Interviewer: The target is a restriction endonuclease from Streptomycetaceae, with this sequence: MPEVPYDELRWETVLSVAGQLAEQPAGHGRVLSGVAVEFPTAPGGLAPDLAVLAPDAVRGERGRFGADAVEAVLEVARPGLAEAGRAYAQGGVPLYVVVDPVAAVCTVHTAPAPEGVYREAERVPFGNDLFLPLGGRTVVLRTDPFPGPFPTPGTD

The starting design is a 94-residue minibinder: PPLTRFERRNIRRGTEVLLRQREPELRRAVESGDEAALRRILREVRDERLGYAPGDSSRNPPSGRYARRRRERYEGNPEYLDIIEEVLDEFRRQ

The two are predicted to dock like this:
């Protein structure tokens, strides 16, 4: 059986997370995908698979959000993600989630440090909940609907 | 197999979040001694933590690629219900 292409894994993951966030009570800002955000150590910007902005976030004079406007970033695992993660930590993004649909695991990074690391990480196997501190509330995201690397015939 | 430390913590945290969201309802049930309401809240939280739709008395299986894994791991596991009941009891004592 052919493997599911990465772009499909990425999109289905992003769609699921965005949909679940849209169903939550108000308290977080806009949820954007693929929109460039300026980070101190990535001046051309990075376009996270998903970014959750602070409720009062505004675009800067160049029409882009700064790192200080970002409450959370989510990335679907891919080669070369280490550089992005370093930039997110250096930008002070308080919550960084890596979703790996091949390994069927999330890693939730918190406590960003200026040297470009997150001091804490928690592995969450799919089928368990993510607990995201957003907008002064704890948002629960289910991982049950996340995609996997191979098609499944008529089951889920 | 017994639940891992991670699984126990994940169940507890999820239950705490759900009960906190329902705190006014829970507080009213406790203050009035309404044991039927407390049992209903317990059942609804249990079902929601397993991925069943809120308020869906039909108990149609939840959807999602990993929903079956959640059900097979937790539904029918006595530790799962024990943790949920423990958290509910903690809220009752407040």
């Amino acid at each position: 059986m052919p493997e599911v292409p990465y772009d499909e894994l990425r999109w289905e993951t992003v769609l699921s997370v965005a949909g679940q966030l849209a169903e939550q009570p108000a308290g977080h800002g806009r949820v954007l995908s693929g929109v460039a955000v300026e980070f101190p150590t990535a001046p051309g910007g990075l376009a996270p698979d998903l970014a959750v902005l602070a409720p009062d976030a505004v675009r800067g004079e160049r029409g882009r959000f700064g790192a200080d406007a970002v409450e959370a970033v989510l990335e679907v695992a891919r080669p070369g993600l280490a550089e992005a993660g370093r930039a997110y930590a250096q930008g002070g993004v308080p919550l960084y989630v890596v979703v790996d649909p091949v390994a069927a695991v999330c890693t939730v990074h918190t406590a960003p440090a200026p040297e470009g690391v997150y001091r804490e990480a928690e592995r969450v196997p799919f089928g368990n909940d993510l607990f995201l501190p957003l907008g002064g509330r704890t948002v629960v995201l289910r991982t049950d609907p996340f995609p996997g690397p191979f098609p499944t015939p008529g089951t889920d | 197999p017994p639940l891992t430390r991670f699984e126990r913590r994940n169940i507890r945290r999820g239950t705490e979040v759900l009960l906190r969201q329902r705190e006014p309802e829970l507080r009213r049930a406790v203050e009035s001694g309404d044991e039927a309401a407390l049992r209903r809240i317990l059942r609804e939280v249990r079902d929601e933590r397993l991925g069943y739709a809120p308020g869906d008395s039909s108990r149609n299986p939840p959807s999602g690629r990993y929903a079956r894994r959640r059900r097979e791991r937790y539904e029918g596991n006595p530790e799962y219900l024990d943790i949920i009941e423990e958290v509910l009891d903690e809220f009752r004592r407040q």

Where does it sit on the target?

Designer: Across several strands and their neighbouring loops. There the target offers hydrophobic side chains, including Val124, Phe126, Phe131 and Val140, among the acidic Glu122, Asp129 and Asp144. The binder meets them with three helices and a loop. All the structures and binding effects here are computed predictions, not laboratory measurements.

Interviewer: The first round pairs mutations in helices 1 and 3. What does R13A/R70D do?

Designer: It is predicted to diminish binding greatly. The binder's Arg13 originally forms a salt bridge with target Glu122 and rests against Phe131, while its Arg70 pairs with target Asp129 and Asp144. Alanine removes one positive charge, and aspartate reverses the other beside two acids. Repulsion is plausible, but the variant cannot be placed reliably, and the two effects aren't separated. The start remains the working design.

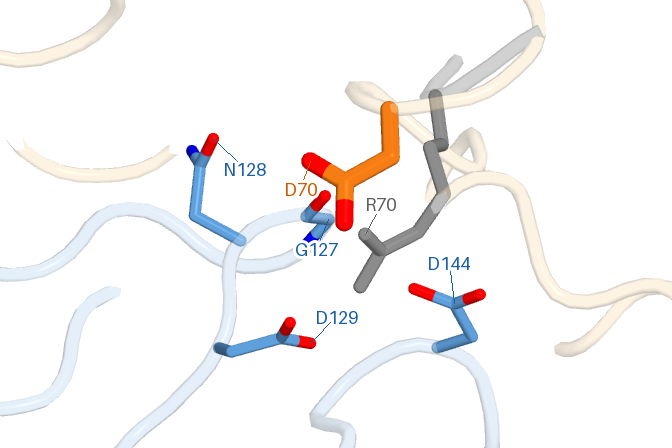
R70D laid onto the starting pose, with the old side chain gray, the new one orange, and target Gly127, Asn128, Asp129 and Asp144 blue. Each close-up shows one of several predicted models, with close polar atoms joined by dashes; the description keeps to bonds found in a majority of the models.

Interviewer: What about A67G, in helix 3?

Designer: That is a poorer predicted binder, so it is dropped. The binder's Ala67 leans on target Asp144, which glycine hardly reaches, and its Arg9 loses a salt bridge to target Glu122. Removing the methyl group probably costs both packing and helix stability.

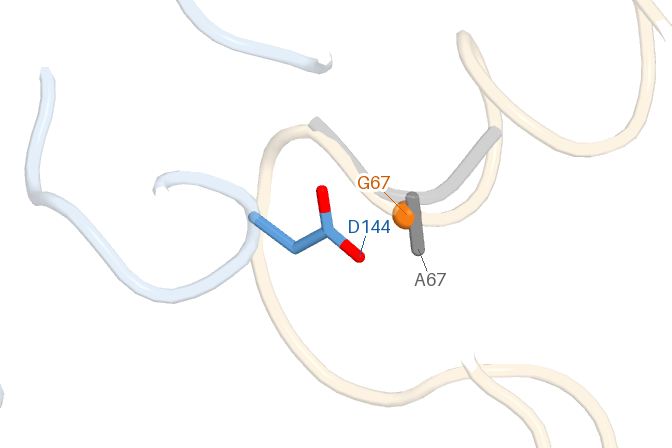
A67G beside target Asp144.

Interviewer: And R70Q on its own?

Designer: It is predicted to bind far more weakly, and Arg70 stays. Glutamine touches target Gly127 but loses arginine's hydrogen bond to that backbone and both salt bridges, to Asp129 and Asp144. The binder's Arg9 bridge goes too. Together with the first round, this suggests that the acidic pair needs a positive partner.

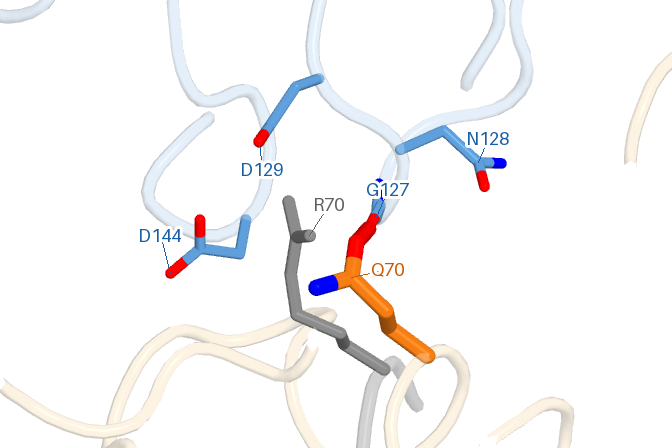
R70Q with target Gly127, Asn128, Asp129 and Asp144.

Interviewer: How does F6T, early in helix 1, fare?

Designer: Predicted binding is about the same, and the mutation isn't kept. The binder's Phe6 covers target Val124, Pro125 and Asn128, whereas threonine only grazes Glu122 and Arg123. New packing by the binder's Asn10, Val17 and Arg70 may make up for the missing ring.

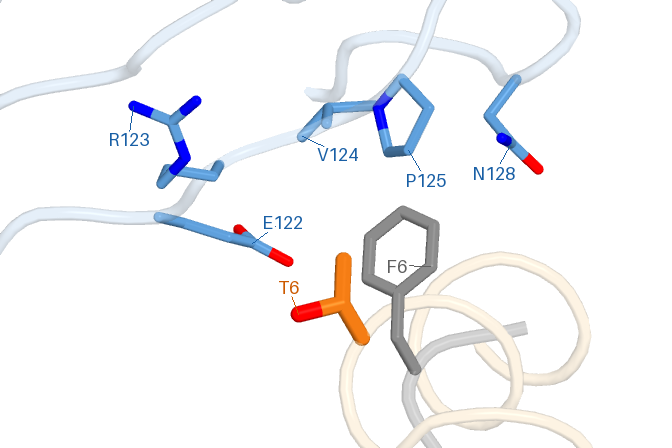
F6T with target Glu122, Arg123, Val124, Pro125 and Asn128.

Interviewer: Further along that helix, what comes of V17E?

Designer: Little changes in predicted binding, so valine stays. Glutamate lies against target Thr138 and Val140 as valine does, presumably using the carbons of its stem. The binder's Arg13 loses its bridge to target Glu122 at no apparent cost.

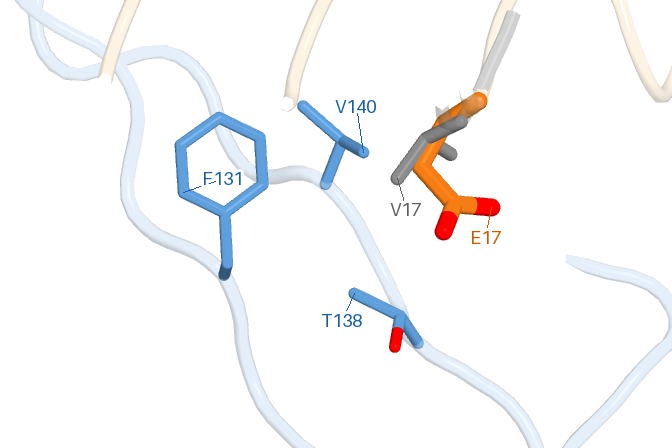
V17E with target Phe131, Thr138 and Val140.

Interviewer: What happens with R9Y/R49I, in helices 1 and 2?

Designer: The pair is predicted to diminish binding and is set aside. Tyrosine only brushes target Glu122, where Arg9 has a salt bridge. Isoleucine gives up Arg49's bridge to target Asp129 and finds no lasting contact. The binder's Arg13 and Tyr74 also lose polar links, so the blame is hard to assign.

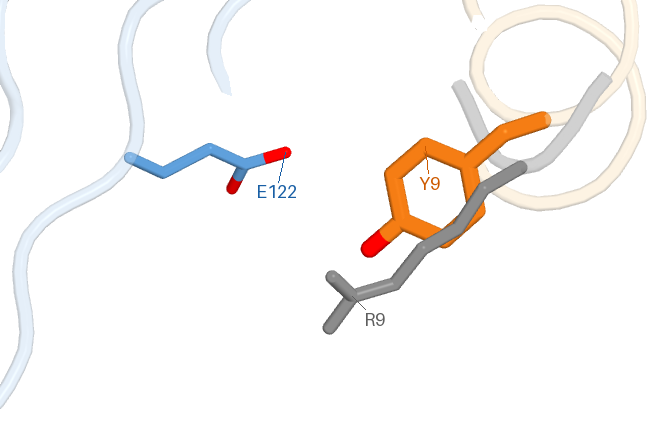
R9Y, from the double mutation, beside target Glu122.

Interviewer: And R9Y alone?

Designer: It too is predicted to bind more weakly, and Arg9 remains. The salt bridge to target Glu122 again shrinks to a glancing contact, now with nothing else lost. A bulky neutral ring seems a poor substitute for a flexible, charged side chain beside that acid.

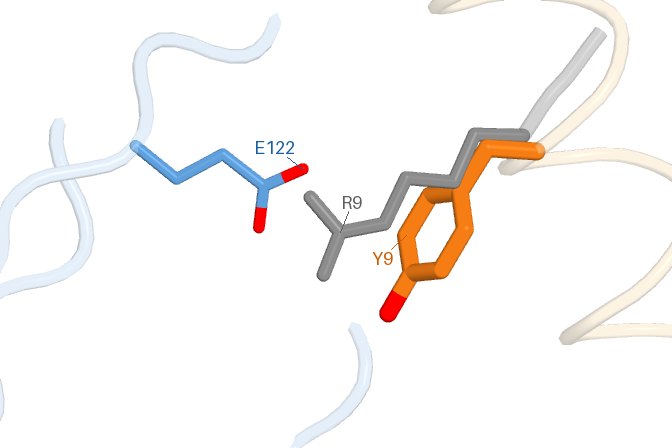
The single mutation R9Y beside target Glu122.

Interviewer: What does R13K do?

Designer: It leaves predicted binding essentially level and isn't adopted. Lysine keeps the contact with target Phe131 but not the bridge to Glu122, another hint that this particular bridge is dispensable.

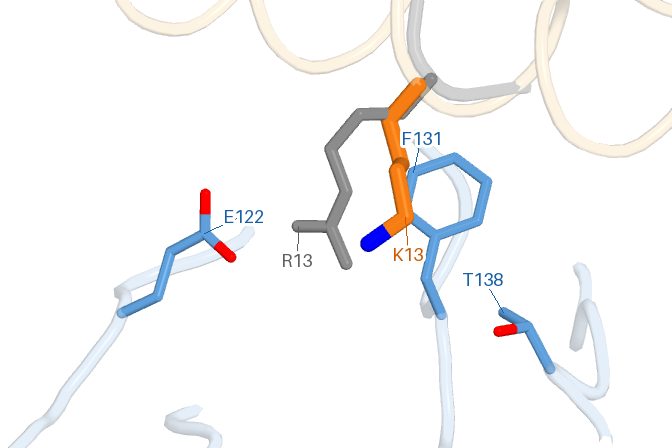
R13K with target Glu122, Phe131 and Thr138.

Interviewer: How about N10F, also in helix 1?

Designer: That makes a far poorer predicted binder, which is discarded. The binder's Asn10 hydrogen-bonds to the backbone of target Asp129 and nestles against Phe131. A phenyl ring cannot make that bond and may be too large for the space, though the variant has no trustworthy pose to confirm it.

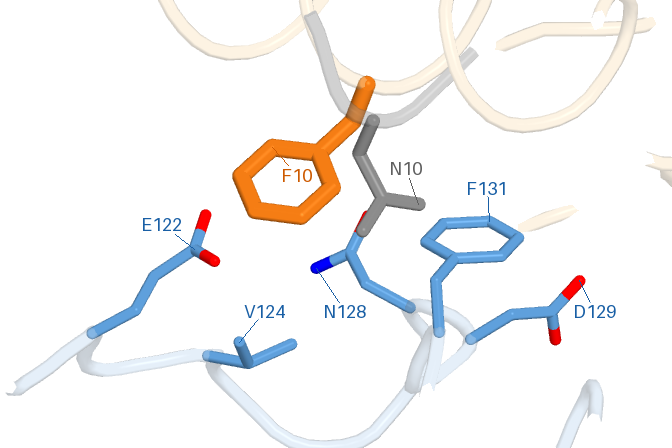
N10F with target Glu122, Val124, Asn128, Asp129 and Phe131.

Interviewer: What follows from E75M, in the loop after helix 3?

Designer: The variant is predicted to bind more tightly and becomes the working design. Neither glutamate nor methionine holds a contact with the target here. The binder's Asn10 gains packing against target Asn128, yet both bridges to Glu122 disappear, as does a backbone hydrogen bond between binder Arg65 and target Asp144. The contacts don't explain the gain. Shedding a negative charge might help against an acidic site.

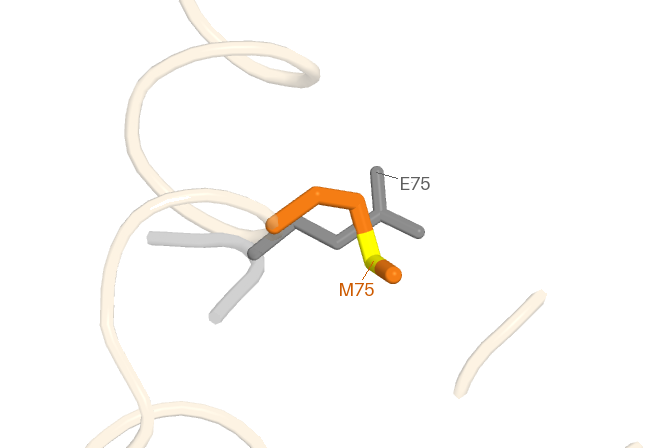
E75M, with no target residue near enough to be drawn.

Interviewer: On that background, what does R13Q/E48Q give?

Designer: It is predicted to boost binding, and both mutations join the working design. Gln13 lies on target Phe131 as arginine does, and Gln48, in helix 2, skims target Arg142 as glutamate does. The binder's Gln21 and Arg73 gain hydrogen bonds to the backbones of target Thr138 and Gly127, respectively. Those may account for the improvement, but neither mutation can be credited alone.

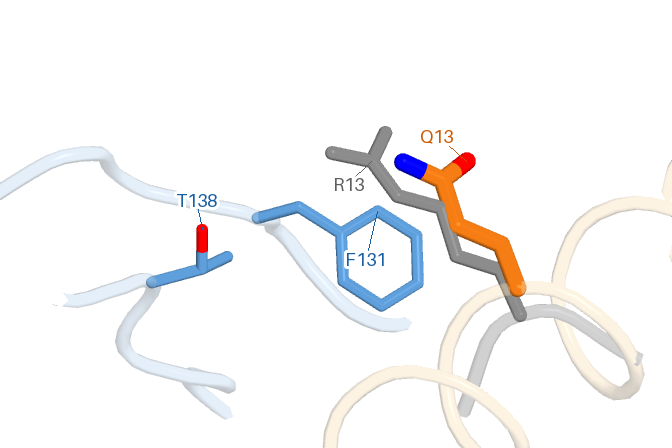
R13Q with target Phe131 and Thr138.

Interviewer: What about N10Q/G64F, which also alters the loop before helix 3?

Designer: This variant is predicted to bind much more weakly and goes no further. Gln10 keeps the bond to target Asp129 but leaves Phe131. Phe64 scarcely meets target Asp144, where glycine has no stable contact. The binder's Leu18 also comes off target Val140, and its Gln21 loses its bond. The longer amide may nudge helix 1, or the loop may need glycine's flexibility.

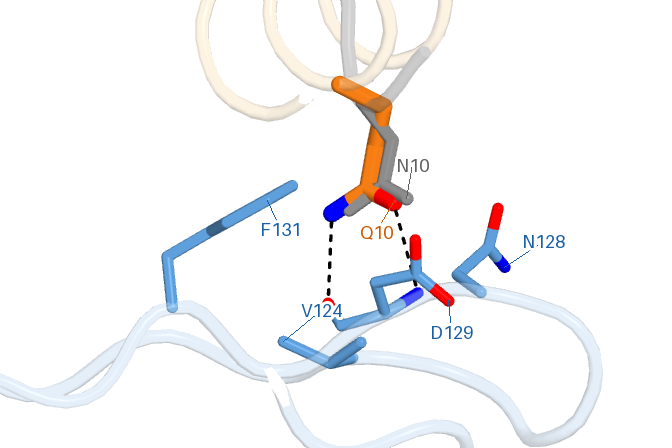
N10Q with target Val124, Asn128, Asp129 and Phe131.

Interviewer: And F6W/Q21L, both in helix 1?

Designer: Together they are predicted to diminish binding sharply, so neither is kept. Tryptophan covers the same target residues as Phe6, while leucine cannot make Gln21's hydrogen bond to target Thr138. The binder's Asn10 loses its hold on target Asn128, Asp129 and Phe131, and backbone bonds gained at Asp144 evidently don't compensate. Either mutation could be unseating the helix.

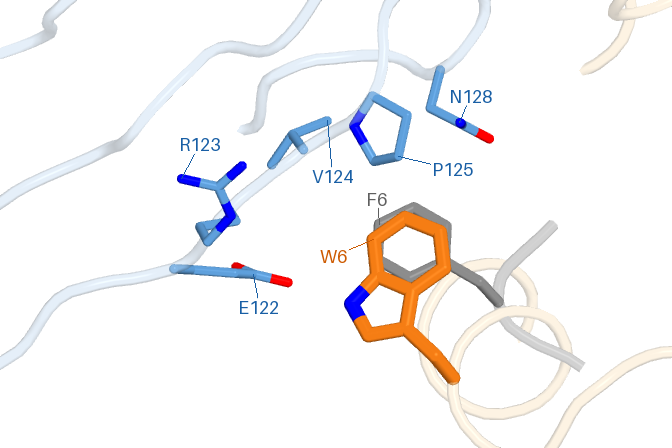
F6W with target Val124, Pro125 and Asn128.

Interviewer: How does V17F turn out?

Designer: It is a much poorer predicted binder, and valine is retained. The ring reaches target Val140 but no longer Thr138, and the binder's Asn10 and Leu18 both lose packing. Since glutamate is tolerated here in the starting design, the trouble is probably the ring's rigid bulk.

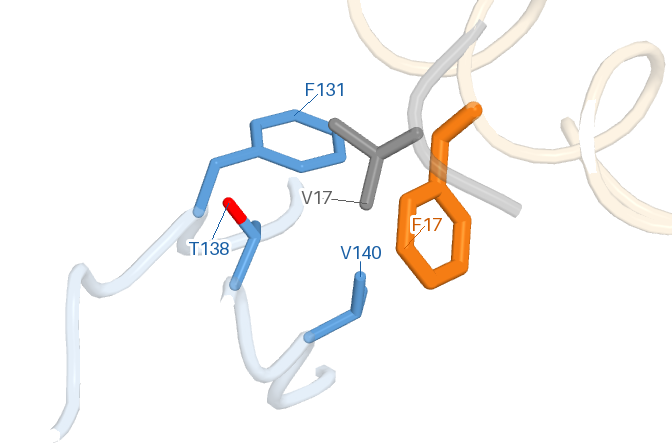
V17F with target Phe131, Thr138 and Val140.

Interviewer: Back in helix 2, what does R49L do?

Designer: It is predicted to bind far more weakly, so Arg49 stays. Leucine loses the salt bridge to target Asp129 and only grazes Arg142, while the binder's Gln21 and Arg73 lose their bonds to the target backbone. Isoleucine also forfeits that bridge in the earlier pair, which fits a preference for positive charge here.

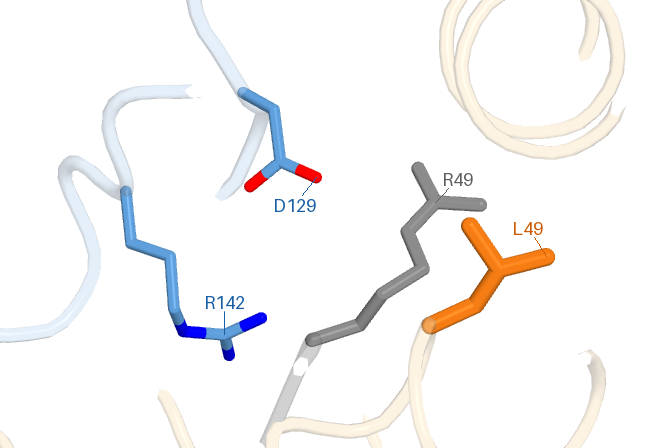
R49L with target Asp129 and Arg142.

Interviewer: And next door, Q48D?

Designer: That mutation is predicted to diminish binding and isn't carried forward. Asp48 gains a backbone hydrogen bond with target Arg142, which glutamine only skims, but the binder's Leu18, Gln21 and Arg65 each lose a contact. Those losses, or the added negative charge, may outweigh the new bond.

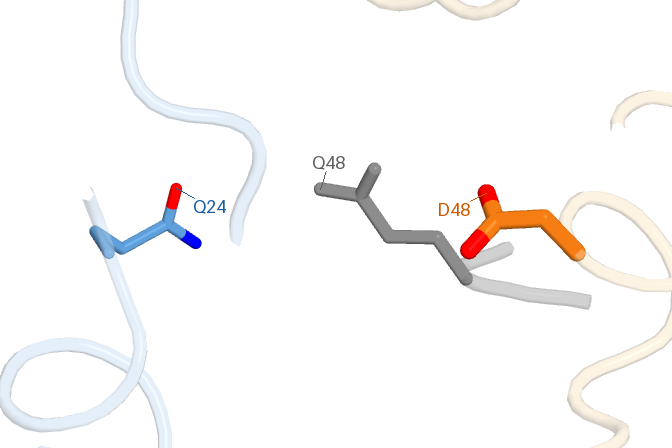
Q48D with target Gln24.

Interviewer: What comes of S63R/Y66I, in the loop before helix 3?

Designer: Predicted binding hardly moves, and the working design stands. Position 63 makes no persistent contact either way. Ile66 keeps tyrosine's packing against target Phe126 and Asp144 and adds Pro149, while the binder's Arg65 lets go of target Gly148 and Phe150. The gains and losses may cancel.

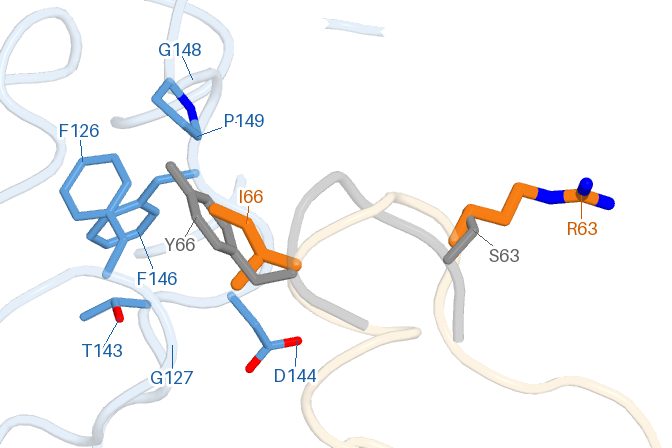
Y66I and S63R with target Phe126, Asp144, Gly148 and Pro149.

Interviewer: Which design is best overall?

Designer: The one carrying R13Q/E48Q/E75M, which is predicted to bind far more tightly than the start and has a confidently modelled interface. Its sequence is: PPLTRFERRNIRQGTEVLLRQREPELRRAVESGDEAALRRILREVRDQRLGYAPGDSSRNPPSGRYARRRRERYMGNPEYLDIIEEVLDEFRRQ

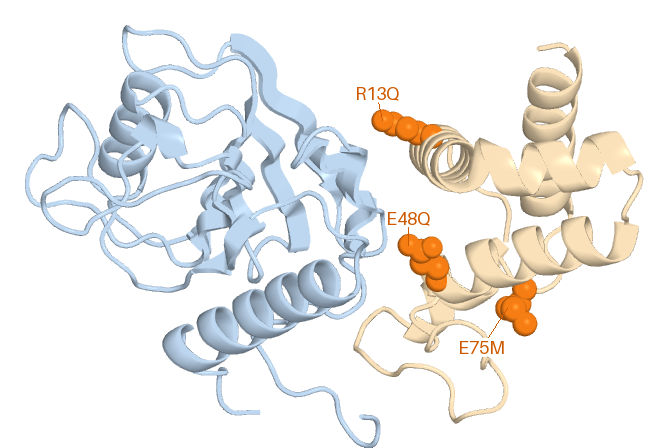
The final complex, with the target pale blue, the binder pale orange, and the side chains changed by R13Q/E48Q/E75M as orange spheres.

Interviewer: So what does this target want from a binder?

Designer: The predictions favor positive side chains facing the target's two aspartates: binder Arg49 at Asp129, and binder Arg70 at both Asp129 and Asp144. They also favor polar side chains that reach the target backbone, namely the binder's compact Asn10, Gln21 and Arg73.

Around these, the binder's Val17 and Leu18 cover target Val140, and its Phe6, Gln13 and Tyr66 supply further packing. Positions 6, 13 and 66 appear to accept other side chains. The best design needs no salt bridge to target Glu122, although arginine is favored over tyrosine at binder position 9.

On the binder, the predictions argue against large rings at 10 and 17, glycine at 67, and losing the charge at 49 or 70. They lean toward neutral residues over acids at 48 and 75, even though those positions make little or no contact with the target.